Tuning a helical minibinder against a peptidase C39 domain

The target is a peptidase C39 domain-containing protein from Gammaproteobacteria: MRLRSNLKTSLFLACALGLAACSSTPSRLAGLPERVELNGVPTFRSEAYQSGPTSLASMLSQQGIVMTPGLLDKPLHLPGGEADLERNMQVLAREYGLMVYPLEAKLTAVLAQVAAGYPVMARIGGGLWSDAHYVVVVGFNQQKSTVLLRSGMDRRLLMSFSDFESKWKSAGSWAILTQRPSQLPANVDAQRWRDSANATAQAGQERAAAQALKVLAERK

We start from this 63-residue minibinder: MTLEELEKEIKRIYQEYMNAYLDMEEAKKEGDKEEYKDSKQFYKIEKEILEKLFQEYLKKLNQ

Backbone model:
């Protein structure tokens, strides 16, 4: 009887220690603010728009580039060019002199950029056989474990961290920044930034690319 | 973009401009300072876009 009682007490202590360890500062969210909501990221609500052009227009407009989803149809070869849309959107952003910077497949990588003031364009899916669509991450709340999205007709779509991670992974974990030369990403990977700048130079924006490389070289 | 396509886009952006105004007024009524700040910036951006679309429209009328 006393040995069985001691075994149950040991199991409770092990669980309690595990819970105490889990309740310490969460490593994935350490150093991030409790709540972030970016301002000046517009939305474009029309059933005539596709989610890619809509999200790209939001990304470009918040950079001060006058843009709408309808203005993007011709340069993105829409309708009919949907198979190449993701590539064409990145090429077009580079042609405007922006650094297209791919993010790691970690929620904390996305949240760190939003906390630095940068909206994140991401692809999320509904499942194996459902169409993926593009959204812009513009905020988060750690207490509620939610991200805030611009998503088509919904200017303020709240999604749980777990739901976002699942839908993002289901769509291939694709997320980018579209940065001016002076806007180094949070926790910047120097080689990835150089690769982004070189791609912008190849798109004809050599001055913007050179400035981006200078900003990286002069960072503290 | 054709003149007809530009006219359709102007109508869509005018609707977003009005949406931003209504969002801003609702936020003000509800005392939501964060939403008011965001919707006010949204309103300014949509107004600038709309003005640029009108400038492009006028250019095409003169071609």
């Amino acid at each position: 009887m006393r040995l069985r009682s001691n075994l149950k007490t040991s199991l409770f202590l092990a669980c309690a220690l595990g819970l105490a360890a889990c309740s310490s500062t969460p490593s994935r969210l350490a150093g991030l603010p409790e709540r972030v909501e970016l301002n000046g990221v517009p939305t474009f609500r029309s059933e005539a728009y596709q989610s890619g052009p809509t999200s790209l227009a939001s990304m470009l407009s918040q950079q001060g580039i006058v843009m709408t989803p309808g203005l993007l149809d011709k340069p993105l070869h829409l309708p009919g060019g949907e198979a190449d849309l993701e590539r064409n959107m990145q090429v077009l952003a580079r042609e405007y002199g922006l650094m297209v910077y791919p993010l790691e497949a970690k929620l904390t990588a996305v949240l760190a950029q939003v906390a630095a003031g940068y909206p994140v364009m991401a692809r999320i899916g509904g499942g194996l056989w459902s169409d993926a669509h593009y959204v812009v991450v513009v905020g988060f709340n750690q207490q509620k474990s939610t991200v805030l999205l611009r998503s088509g007709m919904d200017r303020r779509l709240l999604m749980s961290f777990s739901d976002f991670e699942s839908k993002w992974k289901s769509a291939g974990s694709w997320a980018i920044l579209t940065q001016r030369p002076s806007q180094l990403p949070a926790n910047v990977d120097a080689q990835r930034w150089r690769d982004s700048a070189n791609a912008t130079a190849q798109a004809g924006q050599e001055r913007a690319a050179a400035q981006a490389l200078k900003v990286l070289a002069e960072r503290k | 973009m054709t003149l007809e396509e530009l006219e359709k886009e102007i109508k869509r952006i005018y609707q977003e401009y009005m949406n931003a105004y209504l969002d801003m007024e609702e936020a003000k009524k509800e005392g939501d300072k964060e939403e008011y700040k965001d919707s006010k910036q949204f309103y300014k951006i949509e107004k600038e876009i709309l003005e640029k679309l009108f400038q492009e429209y006028l250019k095409k009328l003169n071609q």

The site is mostly loop. The binder's two helices lie across the target stretch from Asn39 to Tyr49, with target Val66, Thr68 and Leu71 toward one end and target Arg45, Arg150, Arg155 and Arg156 toward the other. No experiment stands behind what follows: structures and outcomes alike are predictions. Each candidate is built on the running best and compared with it.

1. We begin with E9F/I13L/F42L. Binder Glu9 hydrogen-bonds to target Tyr49, Thr68 and Gly70, Ile13 rests on target Phe44 and Thr68, and Phe42 covers target Pro42, Thr43 and Arg155. In summary, a large predicted setback. The model cannot place this binder reliably. Phenylalanine cannot make glutamate's hydrogen bonds, which may matter, but either leucine could also be responsible.

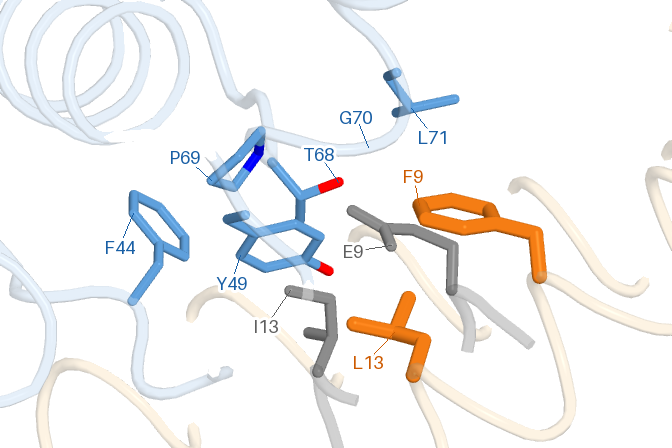
E9F and I13L near target Phe44, Tyr49 and Thr68, with old side chains gray, new ones orange and target residues blue. Dashes in these pictures mark polar contacts in a single prediction; the discussion ignores those that don't recur across predictions.

2. Next is R12F/K52R/E56A. Binder Arg12 lies against target Tyr49, Lys52 against target Val66, and Glu56 has no stable partner. This is likely an improvement, and it becomes the running best. The binder shifts, with Phe12 settling against target Phe44, Ser46 and Tyr49. Arg52 hydrogen-bonds to the backbone of target Ser61 and touches Gly64, while Ala56 meets target Val66. A ring among aromatic neighbors and a longer hydrogen-bond donor both make sense, though we cannot divide the credit.

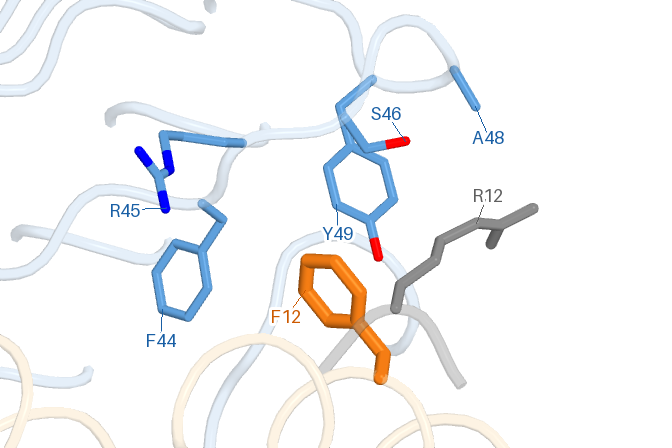
R12F beside target Phe44, Ser46 and Tyr49.

3. In D23Q/I45N/A56W, binder Asp23 now only grazes target Arg45 and Arg155, Ile45 covers target Gly40 and Pro42, and Ala56 touches target Val66. We classify it as strongly affinity-reducing in the model. Asn45 hydrogen-bonds to target Thr43 but leaves Gly40, Trp56 stays on target Val66, and Gln23 brushes target Arg45. Binder Phe12 and Ile13 both lose target Phe44, suggesting that the new bond poorly repays the lost nonpolar contact.

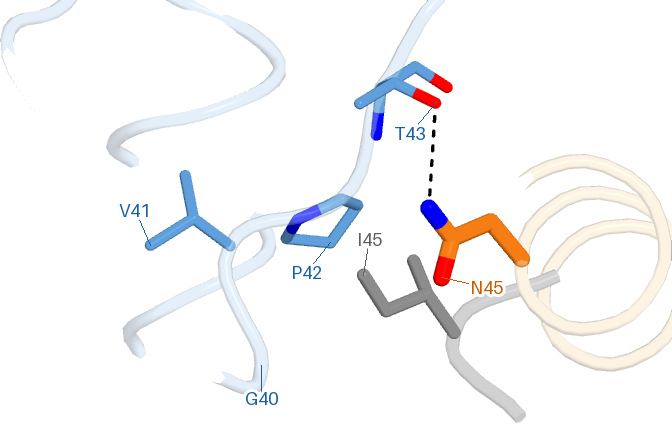
I45N beside target Gly40, Pro42 and Thr43.

4. Consider E5V/F12E/R52T. Binder Glu5 pairs with target Lys74, Phe12 sits by target Phe44 and Tyr49, and Arg52 reaches target Ser61. The computed verdict is a setback. In a shifted pose, Val5 merely skims target Leu71, Glu12 bonds to target Ser46 but misses Phe44, and Thr52 falls back on target Val66. A salt bridge, an aromatic contact and a backbone bond go together, and any could explain the loss.

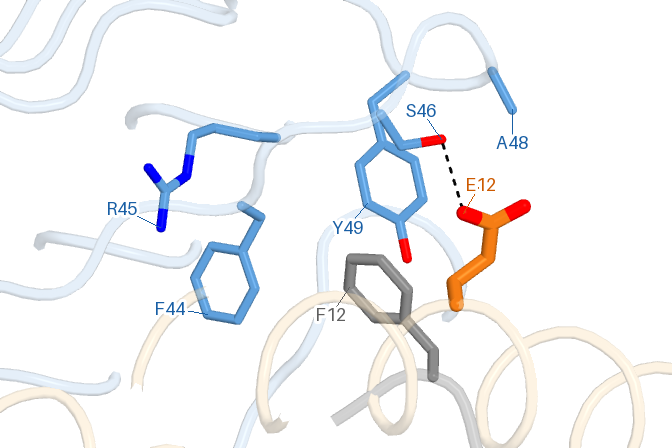
F12E with target Phe44, Ser46 and Tyr49.

5. With I13L/E16P/R52S, we change binder Ile13, on target Phe44 and Thr68; Glu16, paired with target Arg45; and Arg52, bonded to target Ser61. This is likely a major setback. No dependable binding mode emerges. Proline lacks the amide hydrogen a helix needs, so it may distort the first helix, and serine is probably too short to replace arginine.

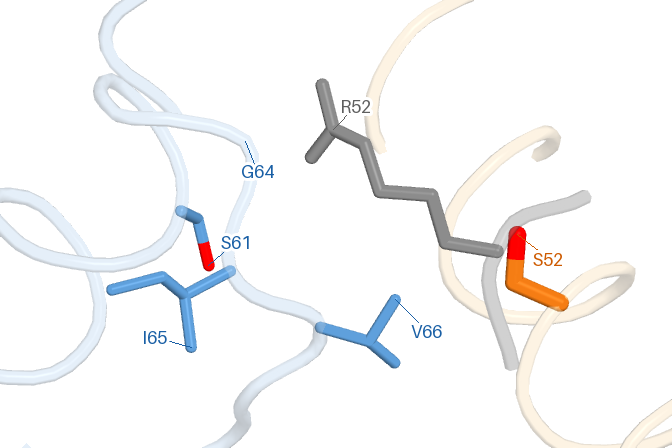
R52S near target Ser61, Gly64 and Val66.

6. Now take E9D/D38S/F42L. Binder Glu9 bonds to target Thr68, Asp38 pairs with target Arg155 and Arg156, and Phe42 lies against target Pro42, Arg150 and Arg155. The predicted class is sharply affinity-reducing. The binder's position becomes uncertain. All three side chains shrink, so lost reach and surface are plausible causes, even though aspartate preserves the charge at position 9.

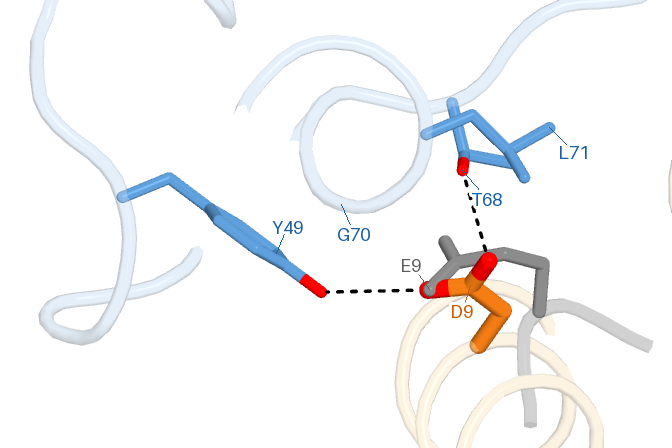
E9D near target Thr68, Gly70 and Leu71.

7. Then comes I13E/E46D/L53A. Binder Ile13 contacts target Phe44 and Thr68, Glu46 hardly reaches target Thr43, and Leu53 contacts target Val66 and Thr68. Our summary is a severe predicted setback. There is no trustworthy complex to inspect. Putting a charge against target Phe44 while trimming the nearby leucine probably undermines this nonpolar patch.

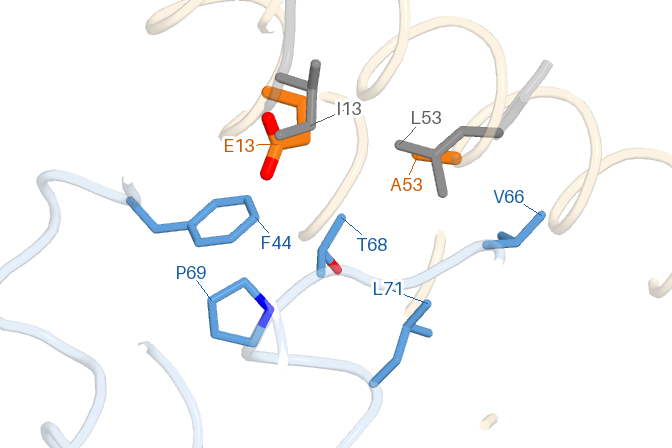
I13E and L53A around target Phe44, Val66 and Thr68.

8. In E16W/Q41L/F42W, binder Glu16 pairs with target Arg45, Gln41 hydrogen-bonds to target Arg150, and Phe42 lies on target Pro42, Arg150 and Arg155. Binding is likely much weaker. The pose moves: Trp16 meets target Arg45 and Glu47, Leu41 meets target Arg155, and Trp42 spans target Thr43 to Arg45. Binder Phe12 and Ile13 lose target Phe44, so the bulky rings may be levering the first helix away.

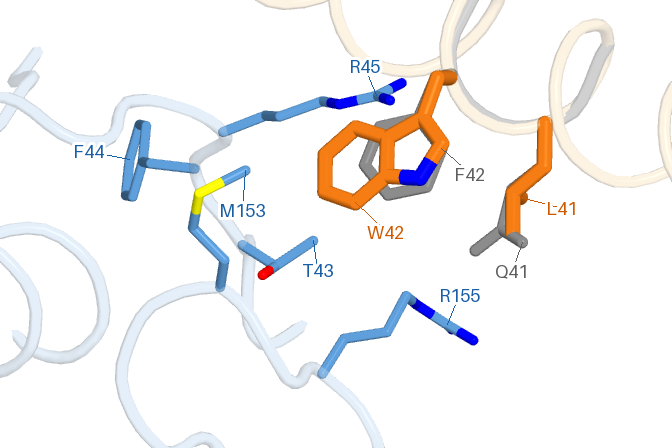
F42W and Q41L near target Phe44, Arg45 and Arg155, with the old binder laid onto the new pose.

9. We turn to M1I/D38S/L53K. Binder Met1 touches target Leu71, Asp38 pairs with target Arg155 and Arg156, and Leu53 rests on target Val66 and Thr68. The model puts this in the strongly affinity-reducing class. It finds no convincing placement. Lysine brings a charge to a largely nonpolar contact, a reasonable suspect, although the other mutations may contribute.

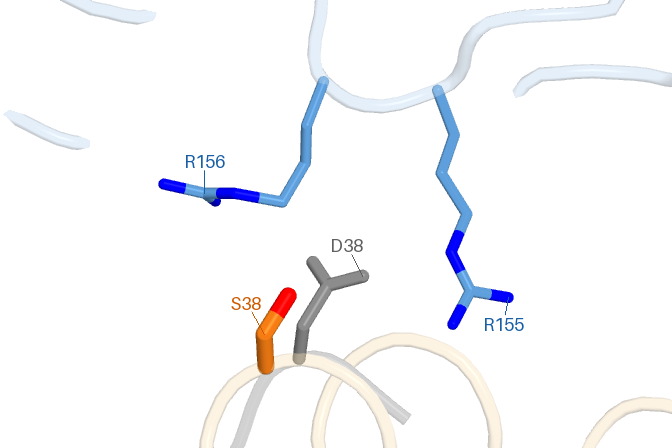
D38S by target Arg155 and Arg156, with the variant laid onto the earlier design's pose.

10. Next, D38E/I49V/A56G. Binder Asp38 engages target Arg155 and Arg156, Ile49 sits on target Pro42 and Phe44, and Ala56 on target Val66. In short, we predict a large setback. Glu38 keeps the salt bridges, but Val49 and binder Phe12 lose target Phe44, and Gly56 has no lasting contact. Thinner packing, perhaps with a helix loosened by glycine, seems the likeliest cause.

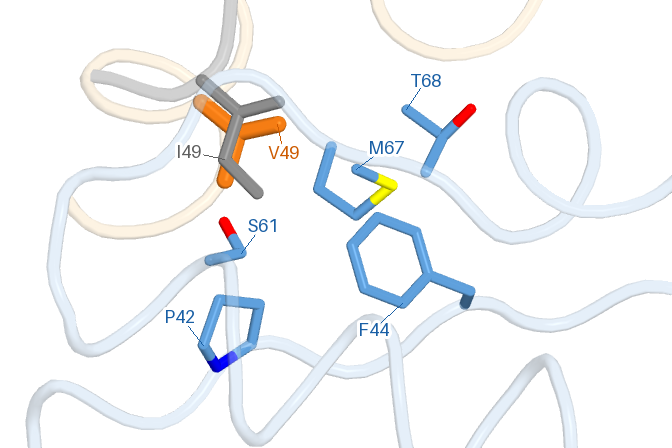
I49V beside target Pro42 and Phe44.

11. For F12M/E46R/R52Q, binder Phe12 lies by target Phe44 and Tyr49, Glu46 skims target Thr43, and Arg52 bonds to target Ser61. This is likely a substantial setback. The model settles on no credible arrangement. Methionine lacks the ring, glutamine has less reach, and Arg46 adds positive charge near an arginine-rich surface; each might hurt.

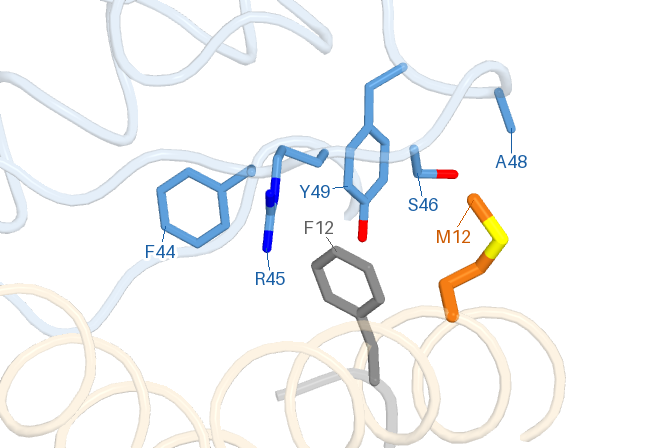
F12M near target Phe44, Ser46 and Tyr49.

12. Now E9Q/F12M/D38E. Binder Glu9 bonds to target Thr68, Phe12 contacts target Phe44, Ser46 and Tyr49, and Asp38 pairs with target Arg155 and Arg156. Our predicted classification is heavily affinity-reducing. Again the placement is unreliable. Glu38 kept its salt bridges in candidate 10, which tentatively points toward the changes at binder positions 9 and 12.

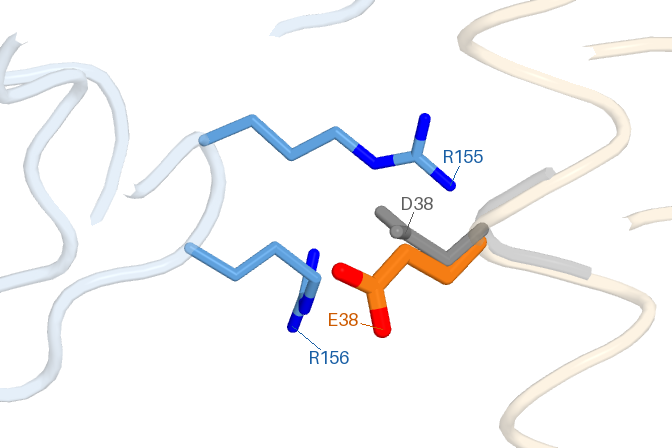
D38E near target Arg155 and Arg156, with the variant superposed on the earlier design's pose.

13. In M1A/E16R/F42R, binder Met1 touches target Leu71, Glu16 pairs with target Arg45, and Phe42 leans on target Pro42, Arg150 and Arg155. The computed summary is a large setback. No well-defined complex forms in the model. Both new arginines occupy positions that faced target arginines, making repulsion a natural explanation.

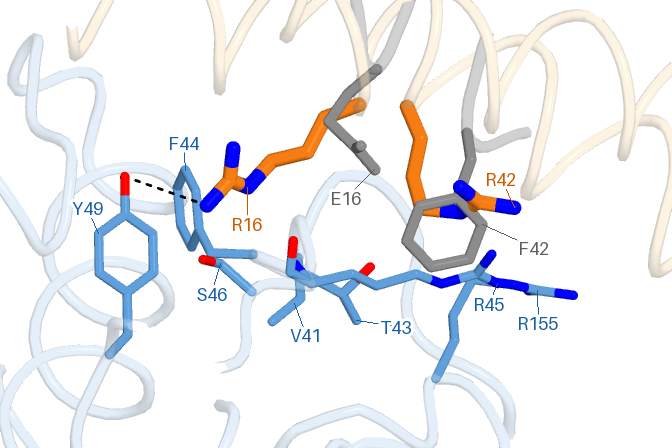
F42R and E16R near target Phe44, Arg45 and Arg155.

14. Take E5D/D38N/E48K. Binder Glu5 pairs with target Lys74, Asp38 pairs with target Arg155 and Arg156 while sitting near the like-charged target Glu37, and Glu48 has no regular partner. This is likely a wash, so the running best stands. Asp5 keeps its salt bridge, Lys48 stays unengaged, and Asn38 simply rests on target Arg156. The charge at 38 appears dispensable here, perhaps because losing attraction also relieves repulsion.

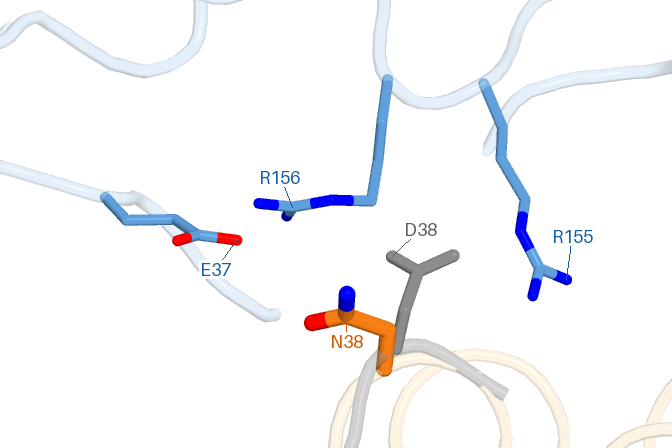
D38N among target Glu37, Arg155 and Arg156.

15. With E16L/Q41E/R52K, we alter binder Glu16, paired with target Arg45; Gln41, bonded to target Arg150; and Arg52, bonded to target Ser61. The predicted class is affinity-reducing. Leu16 lies against target Phe44 and Arg45, and Glu41 turns to target Asn39 and Gly40. Lys52 returns to target Val66, which binder Ala56 loses. Giving up the Ser61 bond may contribute, as in candidate 4.

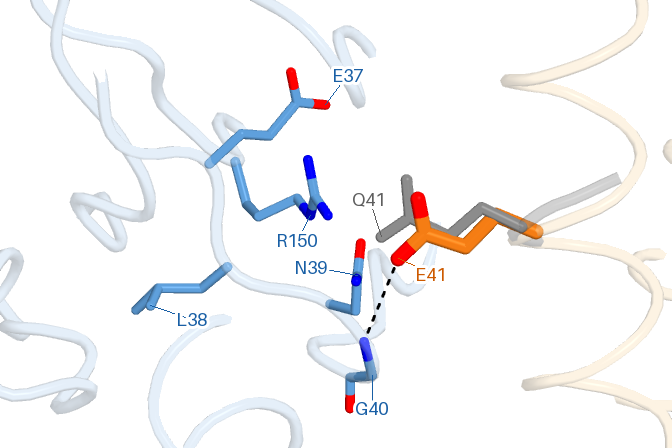
Q41E near target Asn39, Gly40 and Arg150.

16. Here is E16Q/A20S/D23E. Binder Glu16 pairs with target Arg45, Ala20 has no consistent contact, and Asp23 only brushes target Arg45 and Arg155. In summary, a predicted improvement, and we carry all three mutations forward. Gln16 hydrogen-bonds to the backbone of target Arg45, Ser20 bonds to target Arg155, and the longer Glu23 forms salt bridges to both. Target Arg155 also gains binder Glu46 while releasing Glu35, Asp38 and Ser39. The benefit probably comes from this reorganized network.

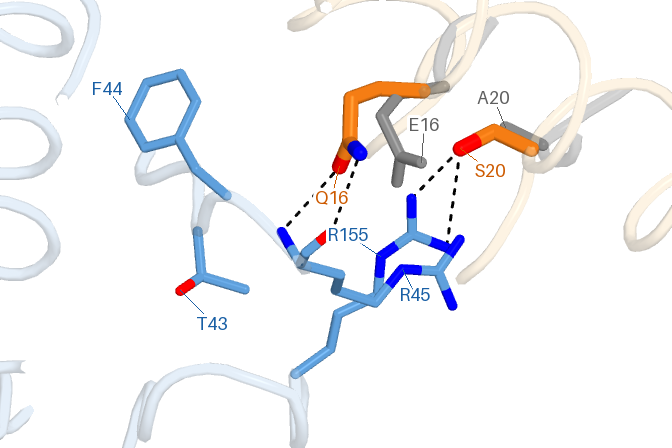
E16Q and A20S beside target Arg45 and Arg155.

17. Consider Q16I/Q41L/I45L. Binder Gln16 bonds to target Arg45, Gln41 to target Arg150, and Ile45 covers target Gly40 and Pro42. The likely result is a wash, and we keep the running best. Ile16 finds target Phe44, Leu41 finds target Asn39, and Leu45 preserves the old contacts. Target Arg155 reverts to its earlier partners. Nonpolar packing apparently offsets the lost hydrogen bonds.

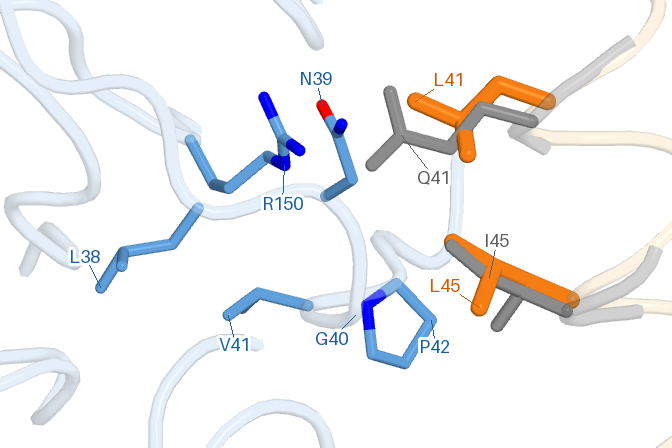
I45L and Q41L along target Asn39, Gly40, Pro42 and Arg150.

18. In M1L/Q16D/R52N, binder Met1 rests on target Leu71, Gln16 bonds to target Arg45, and Arg52 to target Ser61. The model classes it as affinity-reducing. Asp16 keeps backbone bonding to target Arg45 and adds a salt bridge, but Leu1 only grazes target Leu71 and Lys74, and Asn52 retreats to target Val66. Binder Phe12, Ile49 and Leu53 lose target Phe44, Pro42 and Val66, respectively. These losses seem to outweigh the added charge pair.

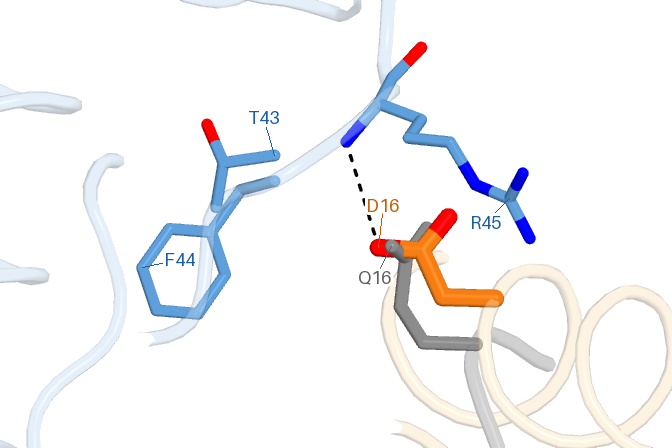
Q16D next to target Thr43, Phe44 and Arg45.

The overall best is candidate 16, which carries R12F/E16Q/A20S/D23E/K52R/E56A. It has a confidently modelled interface and is predicted to bind far better than the start.

Its sequence is: MTLEELEKEIKFIYQQYMNSYLEMEEAKKEGDKEEYKDSKQFYKIEKEILERLFQAYLKKLNQ

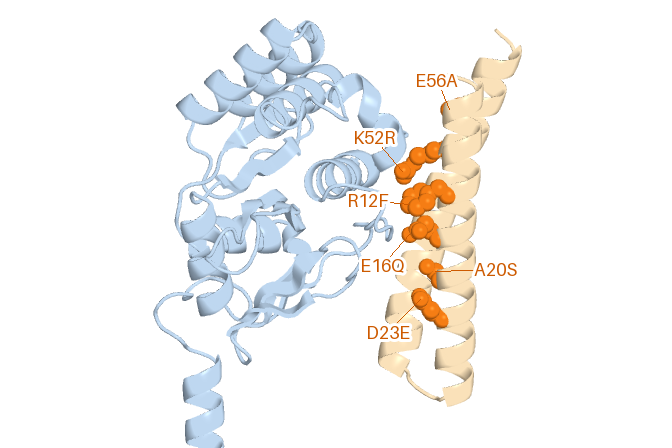
The final complex, with the target pale blue, the binder pale orange and side chains that differ from the start as orange spheres.

So what does this target want? Mutations always came in groups, so each assignment is an inference. The predictions favor a nonpolar center over target Pro42, Phe44, Val66 and Thr68, supplied by binder Phe12, Ile13, Phe42, Ile49 and Leu53, with isoleucine or leucine at 45. Every candidate in which Phe12 lets go of target Phe44 fares worse.

Around that center, they favor polar side chains with enough reach: binder Glu9 for target Thr68, Arg52 for the backbone of target Ser61, and Gln16, Ser20 and Glu23 for target Arg45 and Arg155. There appears to be latitude at binder positions 5, 16, 38, 41 and 48, where particular replacements leave predicted binding about level.

The predictions argue against shrinking or charging the central residues, crowding them with tryptophan, putting proline or glycine in the helices, and pointing positive charges at the target's arginines.